Scientist: The target is a bacterial nitroreductase: MAATYRLSATRRLLNRLLRALLRLGLGPPRTWLLTVRGRTSGRAYSTPVELVEDAGRRWLVAPYGDVAWVKNARAAGRVTLARGRRVERVALAEVGPEESAPVLRRYVTEVPITRPYFDAGPASDLAAFRAEAHRHPVFRVVGSAP

The starting design is a 78-residue minibinder: EEEEEFTEEELEELEEILEEIMNYLMFLIIFAEDMKEKLEKAIEENGDSPIARAILRIVKRFLKILKRIYYAIQFNSQ

Co-folded model of the target and the binder:
Amino acid sequence: MAATYRLSATRRLLNRLLRALLRLGLGPPRTWLLTVRGRTSGRAYSTPVELVEDAGRRWLVAPYGDVAWVKNARAAGRVTLARGRRVERVALAEVGPEESAPVLRRYVTEVPITRPYFDAGPASDLAAFRAEAHRHPVFRVVGSAP
Amino acid sequence: EEEEEFTEEELEELEEILEEIMNYLMFLIIFAEDMKEKLEKAIEENGDSPIARAILRIVKRFLKILKRIYYAIQFNSQ
């Protein structure tokens, strides 16, 4: 309990410094700070995410599955995305296998560290990504939330 | 209502902490890969220097450690 509390405090400080870098627009170009309210606590939860962008459309990808930000985003229906001076409150629409498959292929191409968590790879057909889409939730950024 | 079982709020907070650790590692790895690439390009374009090569060696070693930790956590969390 005490060791977990100290680790959490130190981790929060380090995360705050990294979040500040992202708010200054530093770091990888597609990394955004996602903020969403906790589904039970109501408190803000922030985490860096890698967006997929194509033809003016943007998607959020959860390569590991139904993790905390996914559960919170489903409950809230909206999130805040920040990078540099841009702060956007956006609505999300969770998408099915047909839309998510090309997004997932692009994601594993652009974010190589996550490739071992996919059965399919950058050269695989879209059918392979459709088959595992259920393991990697994808949300389309729909626009400004009301 | 202090019980030994985790409350729903406590479970949510634990999930968030664990997720932050994974996302923190992923962010550091992506950032370090970008730094490594920029240093390698600078050495290729401007010539080798002892300082640039020393920094590159440190970045490469750090990156190897980060990736090992990253995959160990995900491998064990199945």

Where do they meet?

Colleague: The binder's first helix runs from a polar patch around the target's R43 and Y45 to a hydrophobic one around its L18 and P28. The second helix meets the target's Y64, I113 and Y117. All structures and outcomes here are computed, and none is measured. Each mutant is compared with the parent sequence, the best design up to that point.

Scientist: What do E16V and M26W do in the binder's first helix?

Colleague: Together they are predicted to destabilize the complex. Valine gives up a hydrogen bond to the target's N72. Tryptophan reaches beyond the target's I113 to V49, E50 and V111, but the binder's I17, I30 and K67 lose contacts. Either mutation could be responsible.

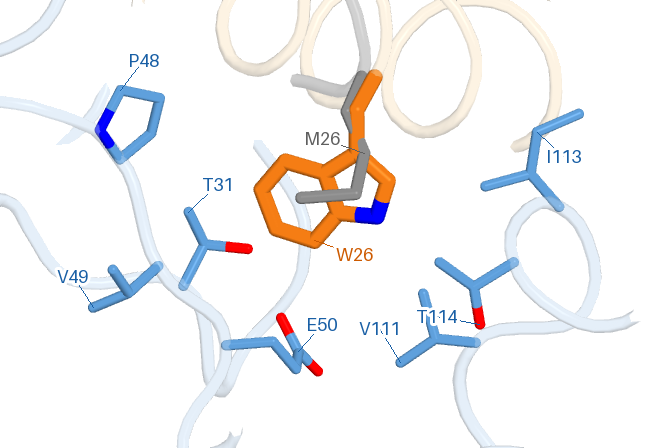
M26W beside the target's E50, V111 and I113, with the old side chain gray, the new one orange and target residues blue. These views use one predicted model apiece and draw its polar contacts as dashes; a bond that most other predictions lack is treated as absent in the text.

Scientist: And Y24R, midway along that helix?

Colleague: The prediction hardly moves. Tyrosine lies against the target's L14 and L18. Arginine keeps L14 and hydrogen-bonds to N15, perhaps offsetting the lost packing.

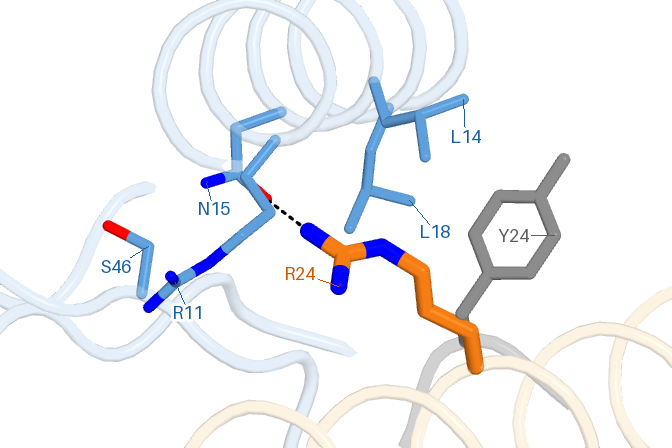
Y24R with the target's L14, N15 and L18.

Scientist: Suppose E16F is paired with Y70S, in the second helix.

Colleague: That mutant is computed to be neutral. Phenylalanine trades the bond to the target's N72 for broad packing around Y45 and W69. Serine abandons tyrosine's contacts with the target's Y64 and Y117 and only grazes I113. A gain may be masking a loss.

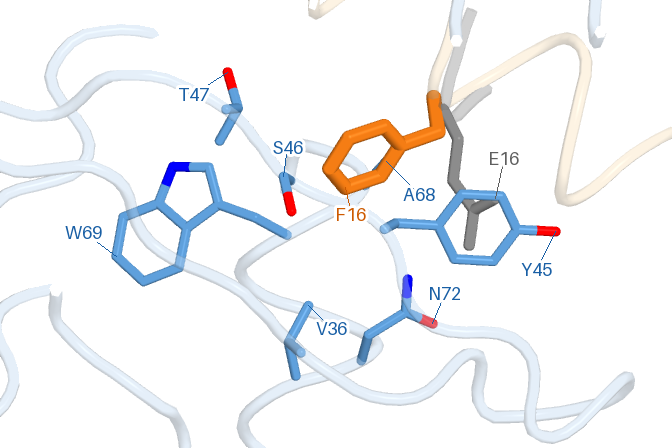
E16F with the target's Y45, T47, A68 and W69.

Scientist: What about shortening an acid, with E19D?

Colleague: It is computed to be favorable and joins the parent sequence. Both acids touch the target's V67 and A68. Glutamate hydrogen-bonds to the backbone of A68 and W69, aspartate only to that of W69, while the binder's Y24 gains contact with the target's N15. The shorter, less flexible side chain may be easier to hold in place, though the contacts alone don't explain the gain.

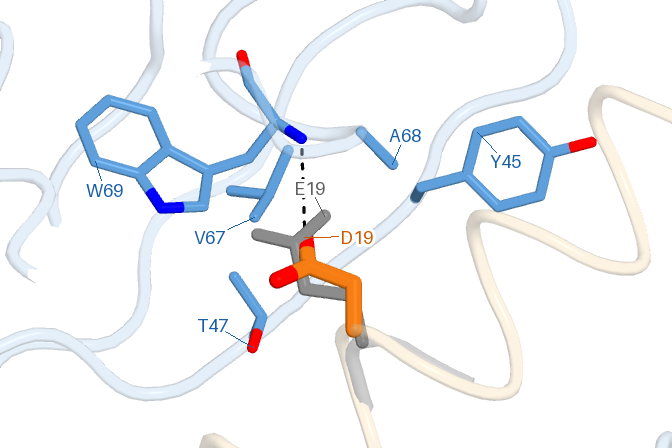
E19D with the target's V67, A68 and W69.

Scientist: How does I30V fare, further along the helix?

Colleague: The modelled interaction stays about the same. Valine keeps the target's P28 and E50 and lets go of V111, so isoleucine's extra carbon seems dispensable.

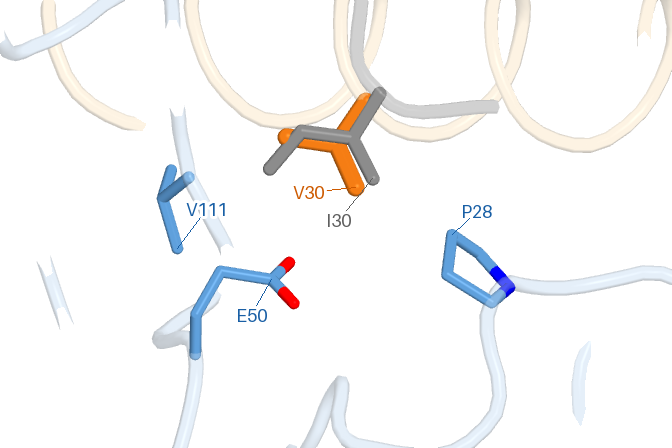
I30V with the target's P28, E50 and V111.

Scientist: And E16D?

Colleague: It comes out level in the prediction. Aspartate stays against the target's Y45, loses A68 and N72, and forms a salt bridge with R11, apparently an even exchange.

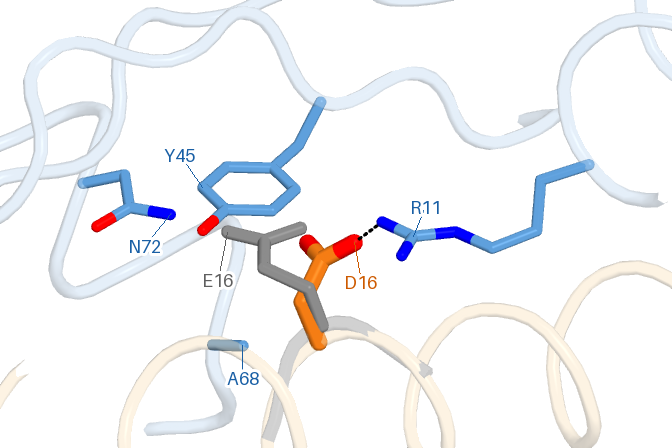
E16D with the target's R11, Y45, A68 and N72.

Scientist: What happens when M26Q accompanies I30V?

Colleague: The modelled interaction gets stronger, and both are carried forward. Methionine rests on the target's I113, whereas glutamine's amide hydrogen-bonds to Y64 and Y107. Valine touches just the target's P28. Since I30V alone is neutral, glutamine probably supplies the gain by giving those tyrosines a polar partner.

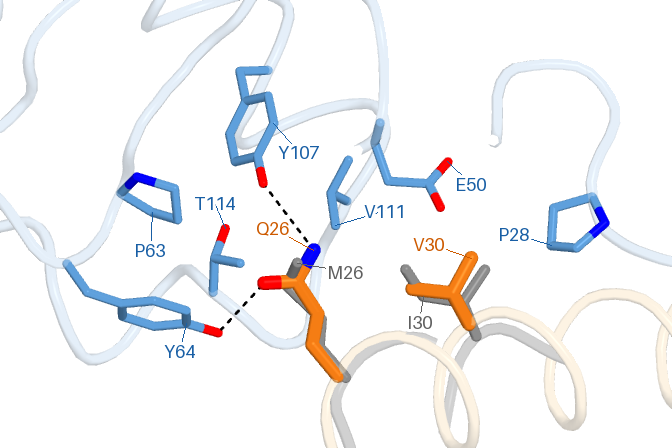
M26Q and I30V with the target's P28, Y64 and Y107.

Scientist: What does D19M do?

Colleague: It is predicted to destabilize the complex greatly. Methionine keeps the target's V67 but loses A68 and the hydrogen bond to W69's backbone. Both acids make that bond, which suggests this spot needs a good hydrogen-bond acceptor.

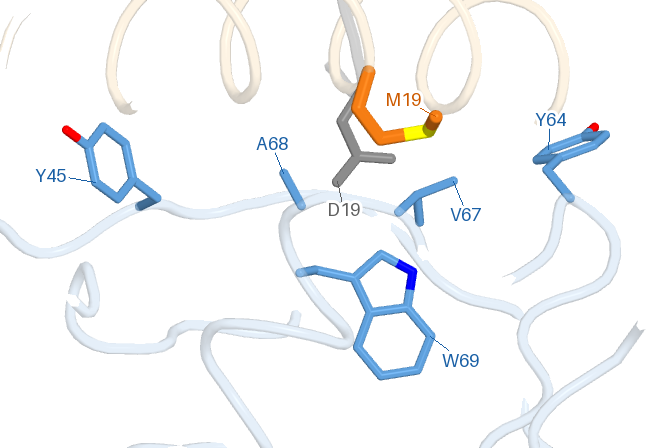
D19M with the target's V67, A68 and W69.

Scientist: Take two phenylalanines, N23F and Y70F.

Colleague: The pair comes out behind in the prediction. F23 adds packing on the target's Y64, V67 and W69 but sacrifices asparagine's hydrogen bond to T47. F70 keeps its packing but, lacking a hydroxyl, loses the bonds to the target's Y64 and I113 backbone. The binder's D19 also switches its backbone partner from W69 to A68. Disrupted polar contacts may outweigh the extra packing.

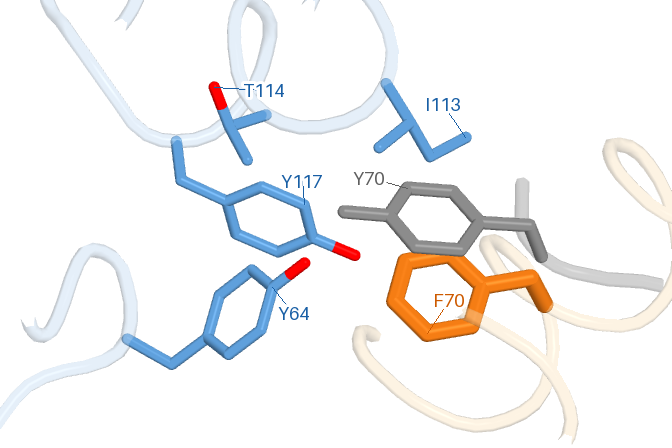
Y70F with the target's Y64, I113 and Y117.

Scientist: How about D34Y in the first helix, with Q74G in the second?

Colleague: The computed effect is negligible. Tyrosine extends aspartate's contact with the target's P28 to G27 and P29. Glycine loses glutamine's packing on the target's P116 and merely brushes Y117. The effects may cancel, or both may be small.

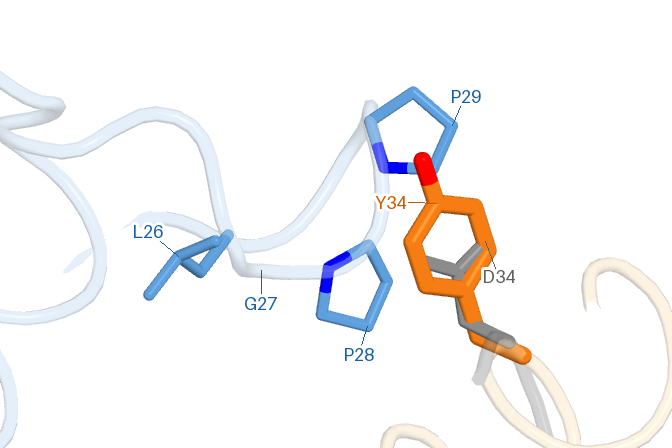
D34Y with the target's G27, P28 and P29.

Scientist: And Y24W with S77A, near the binder's C-terminus?

Colleague: These leave the prediction essentially unchanged. Tryptophan retains the target's L14, L18 and P48 without tyrosine's hydrogen bonds to N15. Alanine loses only a faint contact with the target's Y117. Position 24 appears to accept several large side chains.

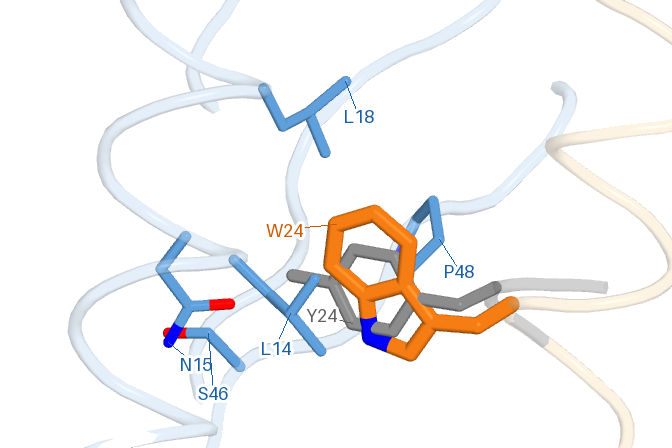
Y24W with the target's L14, N15, L18 and P48.

Scientist: What comes of I17T and F27I?

Colleague: The modelled interaction gets much weaker. Threonine still touches the target's L7, as isoleucine does. At 27, phenylalanine spans the target's L18, L21, T31 and P48, but isoleucine misses both leucines. An underfilled hydrophobic patch is the likelier cause, though I17T may contribute.

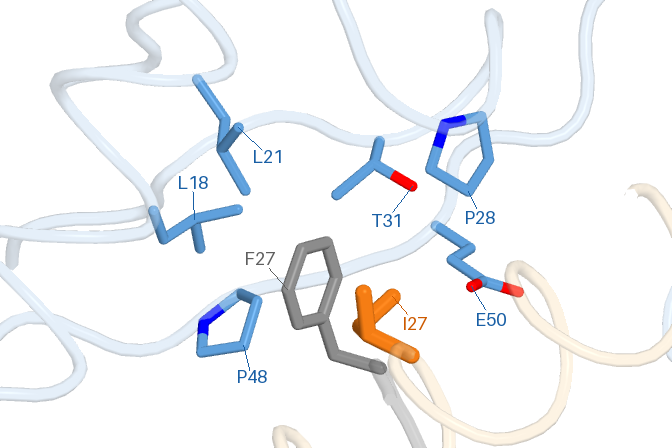
F27I with the target's L18, L21, T31 and P48.

Scientist: Does V30T change anything?

Colleague: Very little, in the prediction. Threonine is close to valine in shape and sits on the target's P28 just as valine does, so a hydroxyl seems tolerable here.

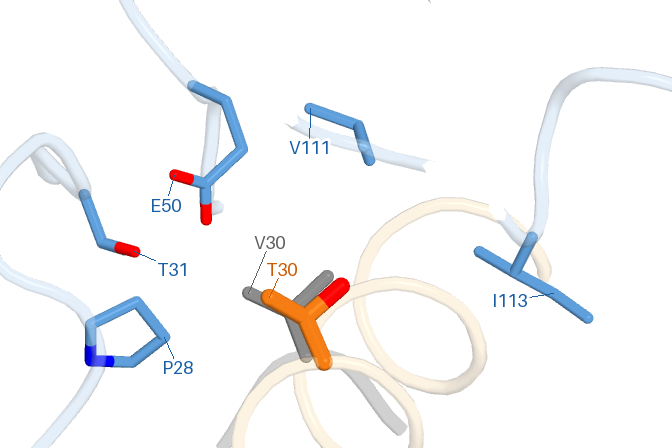
V30T with the target's P28, T31 and E50.

Scientist: What about E13A with I29D?

Colleague: That combination is computed to be unfavorable. Alanine removes salt bridges to the target's R11 and R43. Aspartate replaces isoleucine against the target's I113, putting a charge beside a hydrocarbon, and the binder's K67 loses contact there. Either could plausibly be costly.

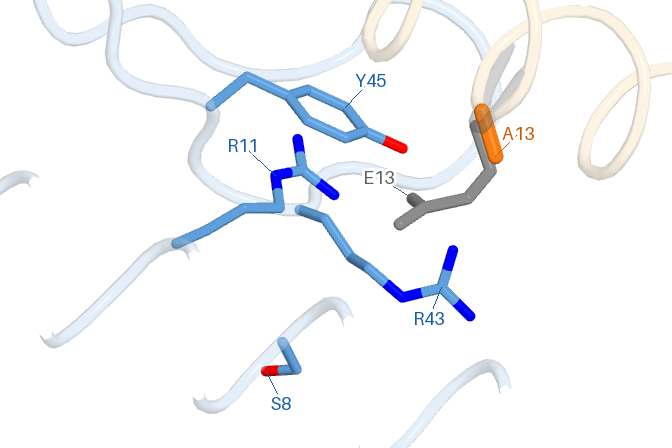
E13A with the target's R11, R43 and Y45.

Scientist: And I17Y together with N23V?

Colleague: This mutant falls behind in the prediction. Tyrosine keeps isoleucine's contact with the target's L7. Valine packs against the target's P48 and Y64 but cannot bond to T47, and the binder's D19 loses its bond to W69. The mutant containing N23F shows the same two losses, hinting that asparagine supports both bonds, although neither mutation at 23 appears alone.

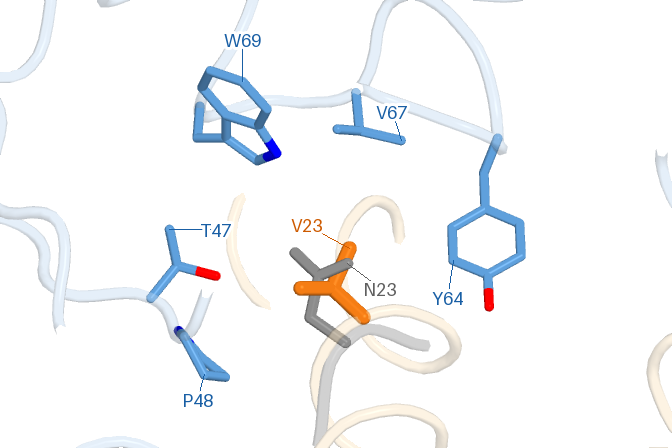
N23V with the target's T47, P48, Y64 and W69.

Scientist: What does E9L do, near the start of the first helix?

Colleague: It is computed to make no real difference. Leucine lies against the target's T40 and S41 as glutamate does, so the charge looks unnecessary here.

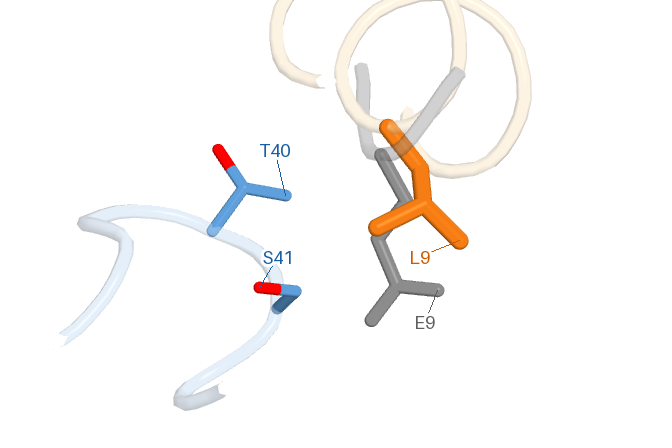
E9L with the target's T40 and S41.

Scientist: How do E16Q and D34H fare?

Colleague: They are predicted to stabilize the complex, and both enter the parent sequence. Glutamine preserves glutamate's packing on the target's Y45 and A68 and its hydrogen bond to N72. Histidine, like aspartate, touches the target's P28. The contacts don't explain the gain. Removing two negative charges may lower the cost of shedding water, but neither mutation can be credited separately.

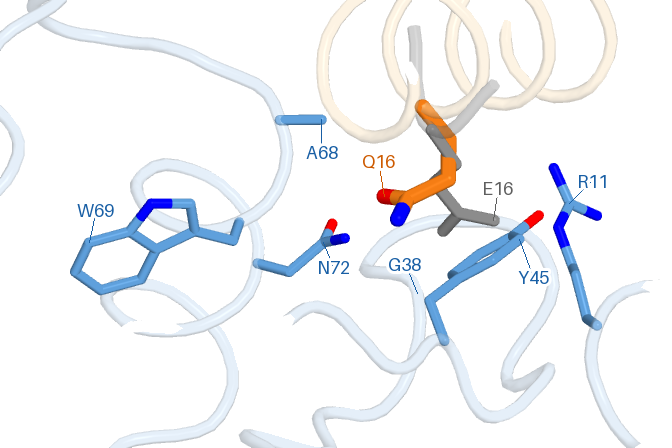
E16Q with the target's Y45, A68 and N72.

Scientist: What about Y70H?

Colleague: The modelled interaction weakens. Histidine still hydrogen-bonds to the target's Y64 and touches I113 and Y117, but loses the packing on Y64 and the bond to I113's backbone. The binder's Y71 also slips off the target's I113 and P116. Tyrosine's reach probably matters in this parent sequence. The neutral result with Y70S comes from an earlier one, where E16F may compensate.

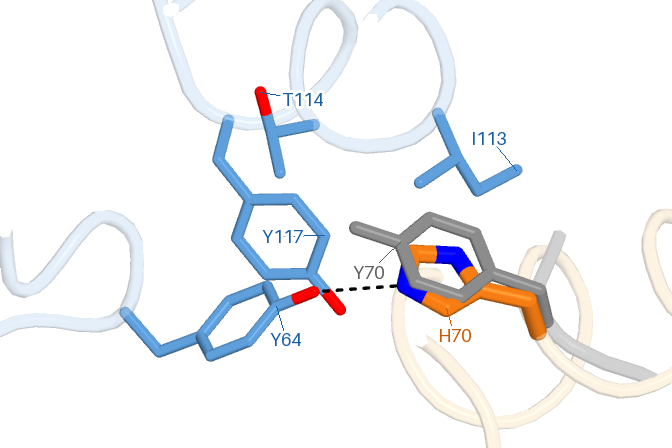
Y70H with the target's Y64, I113 and Y117.

Scientist: And V30N with I73N, one in each helix?

Colleague: The pair is computed to be unfavorable. N30 keeps valine's contact with the target's P28 and adds a hydrogen bond to E50, while N73 loses isoleucine's slight touch on Y117. The binder's K67, Y71 and Q74 lose contacts with the target's I113 or P116. The second helix may be shifting, since asparagine suits helices poorly, but the cause is uncertain.

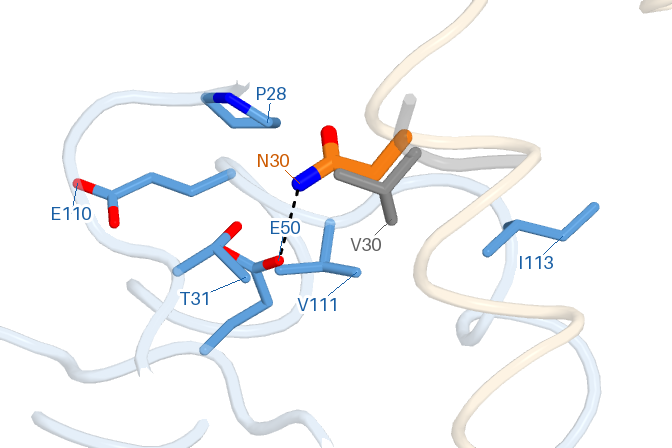
V30N with the target's P28, T31 and E50.

Scientist: Which design is best overall?

Colleague: The one carrying E16Q, E19D, M26Q, I30V and D34H comes out far ahead of the start in the prediction, with a confidently modelled interface.

Its sequence is: EEEEEFTEEELEELEQILDEIMNYLQFLIVFAEHMKEKLEKAIEENGDSPIARAILRIVKRFLKILKRIYYAIQFNSQ

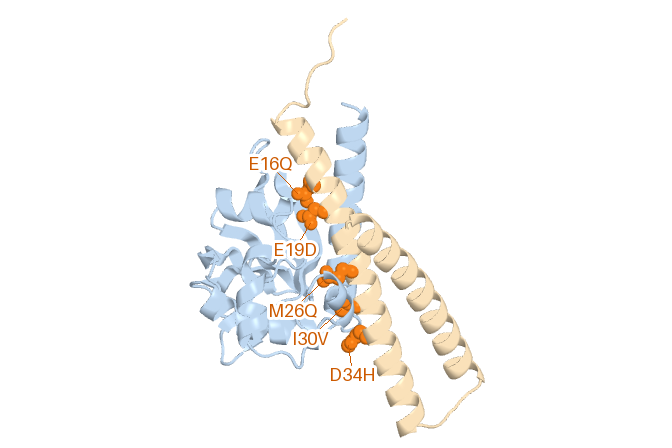
The final complex, with the target pale blue, the binder pale orange and the side chains that differ from the start as orange spheres.

Scientist: So what does this target want from a binder?

Colleague: The predictions favor well-placed polar groups along the first helix, most clearly a short acid at 19 for the target's W69 backbone and glutamine at 26 for its Y64 and Y107. They also favor tyrosine at 70, among the target's Y64, I113 and Y117.

Paired mutations give less certain support to phenylalanine at 27 against the target's leucines, asparagine at 23 for its T47, glutamate at 13 for its arginines and a hydrophobic residue at 29 beside its I113. Glutamine at 16 and histidine at 34 are favored as a pair. Positions 9 and 24 look permissive, and 30 accepts isoleucine, valine or threonine.

The predictions argue against replacing the polar groups at 19 and 23 with hydrophobic ones, or shrinking the rings at 27 and 70. Extra packing is no dependable substitute for a well-placed hydrogen bond.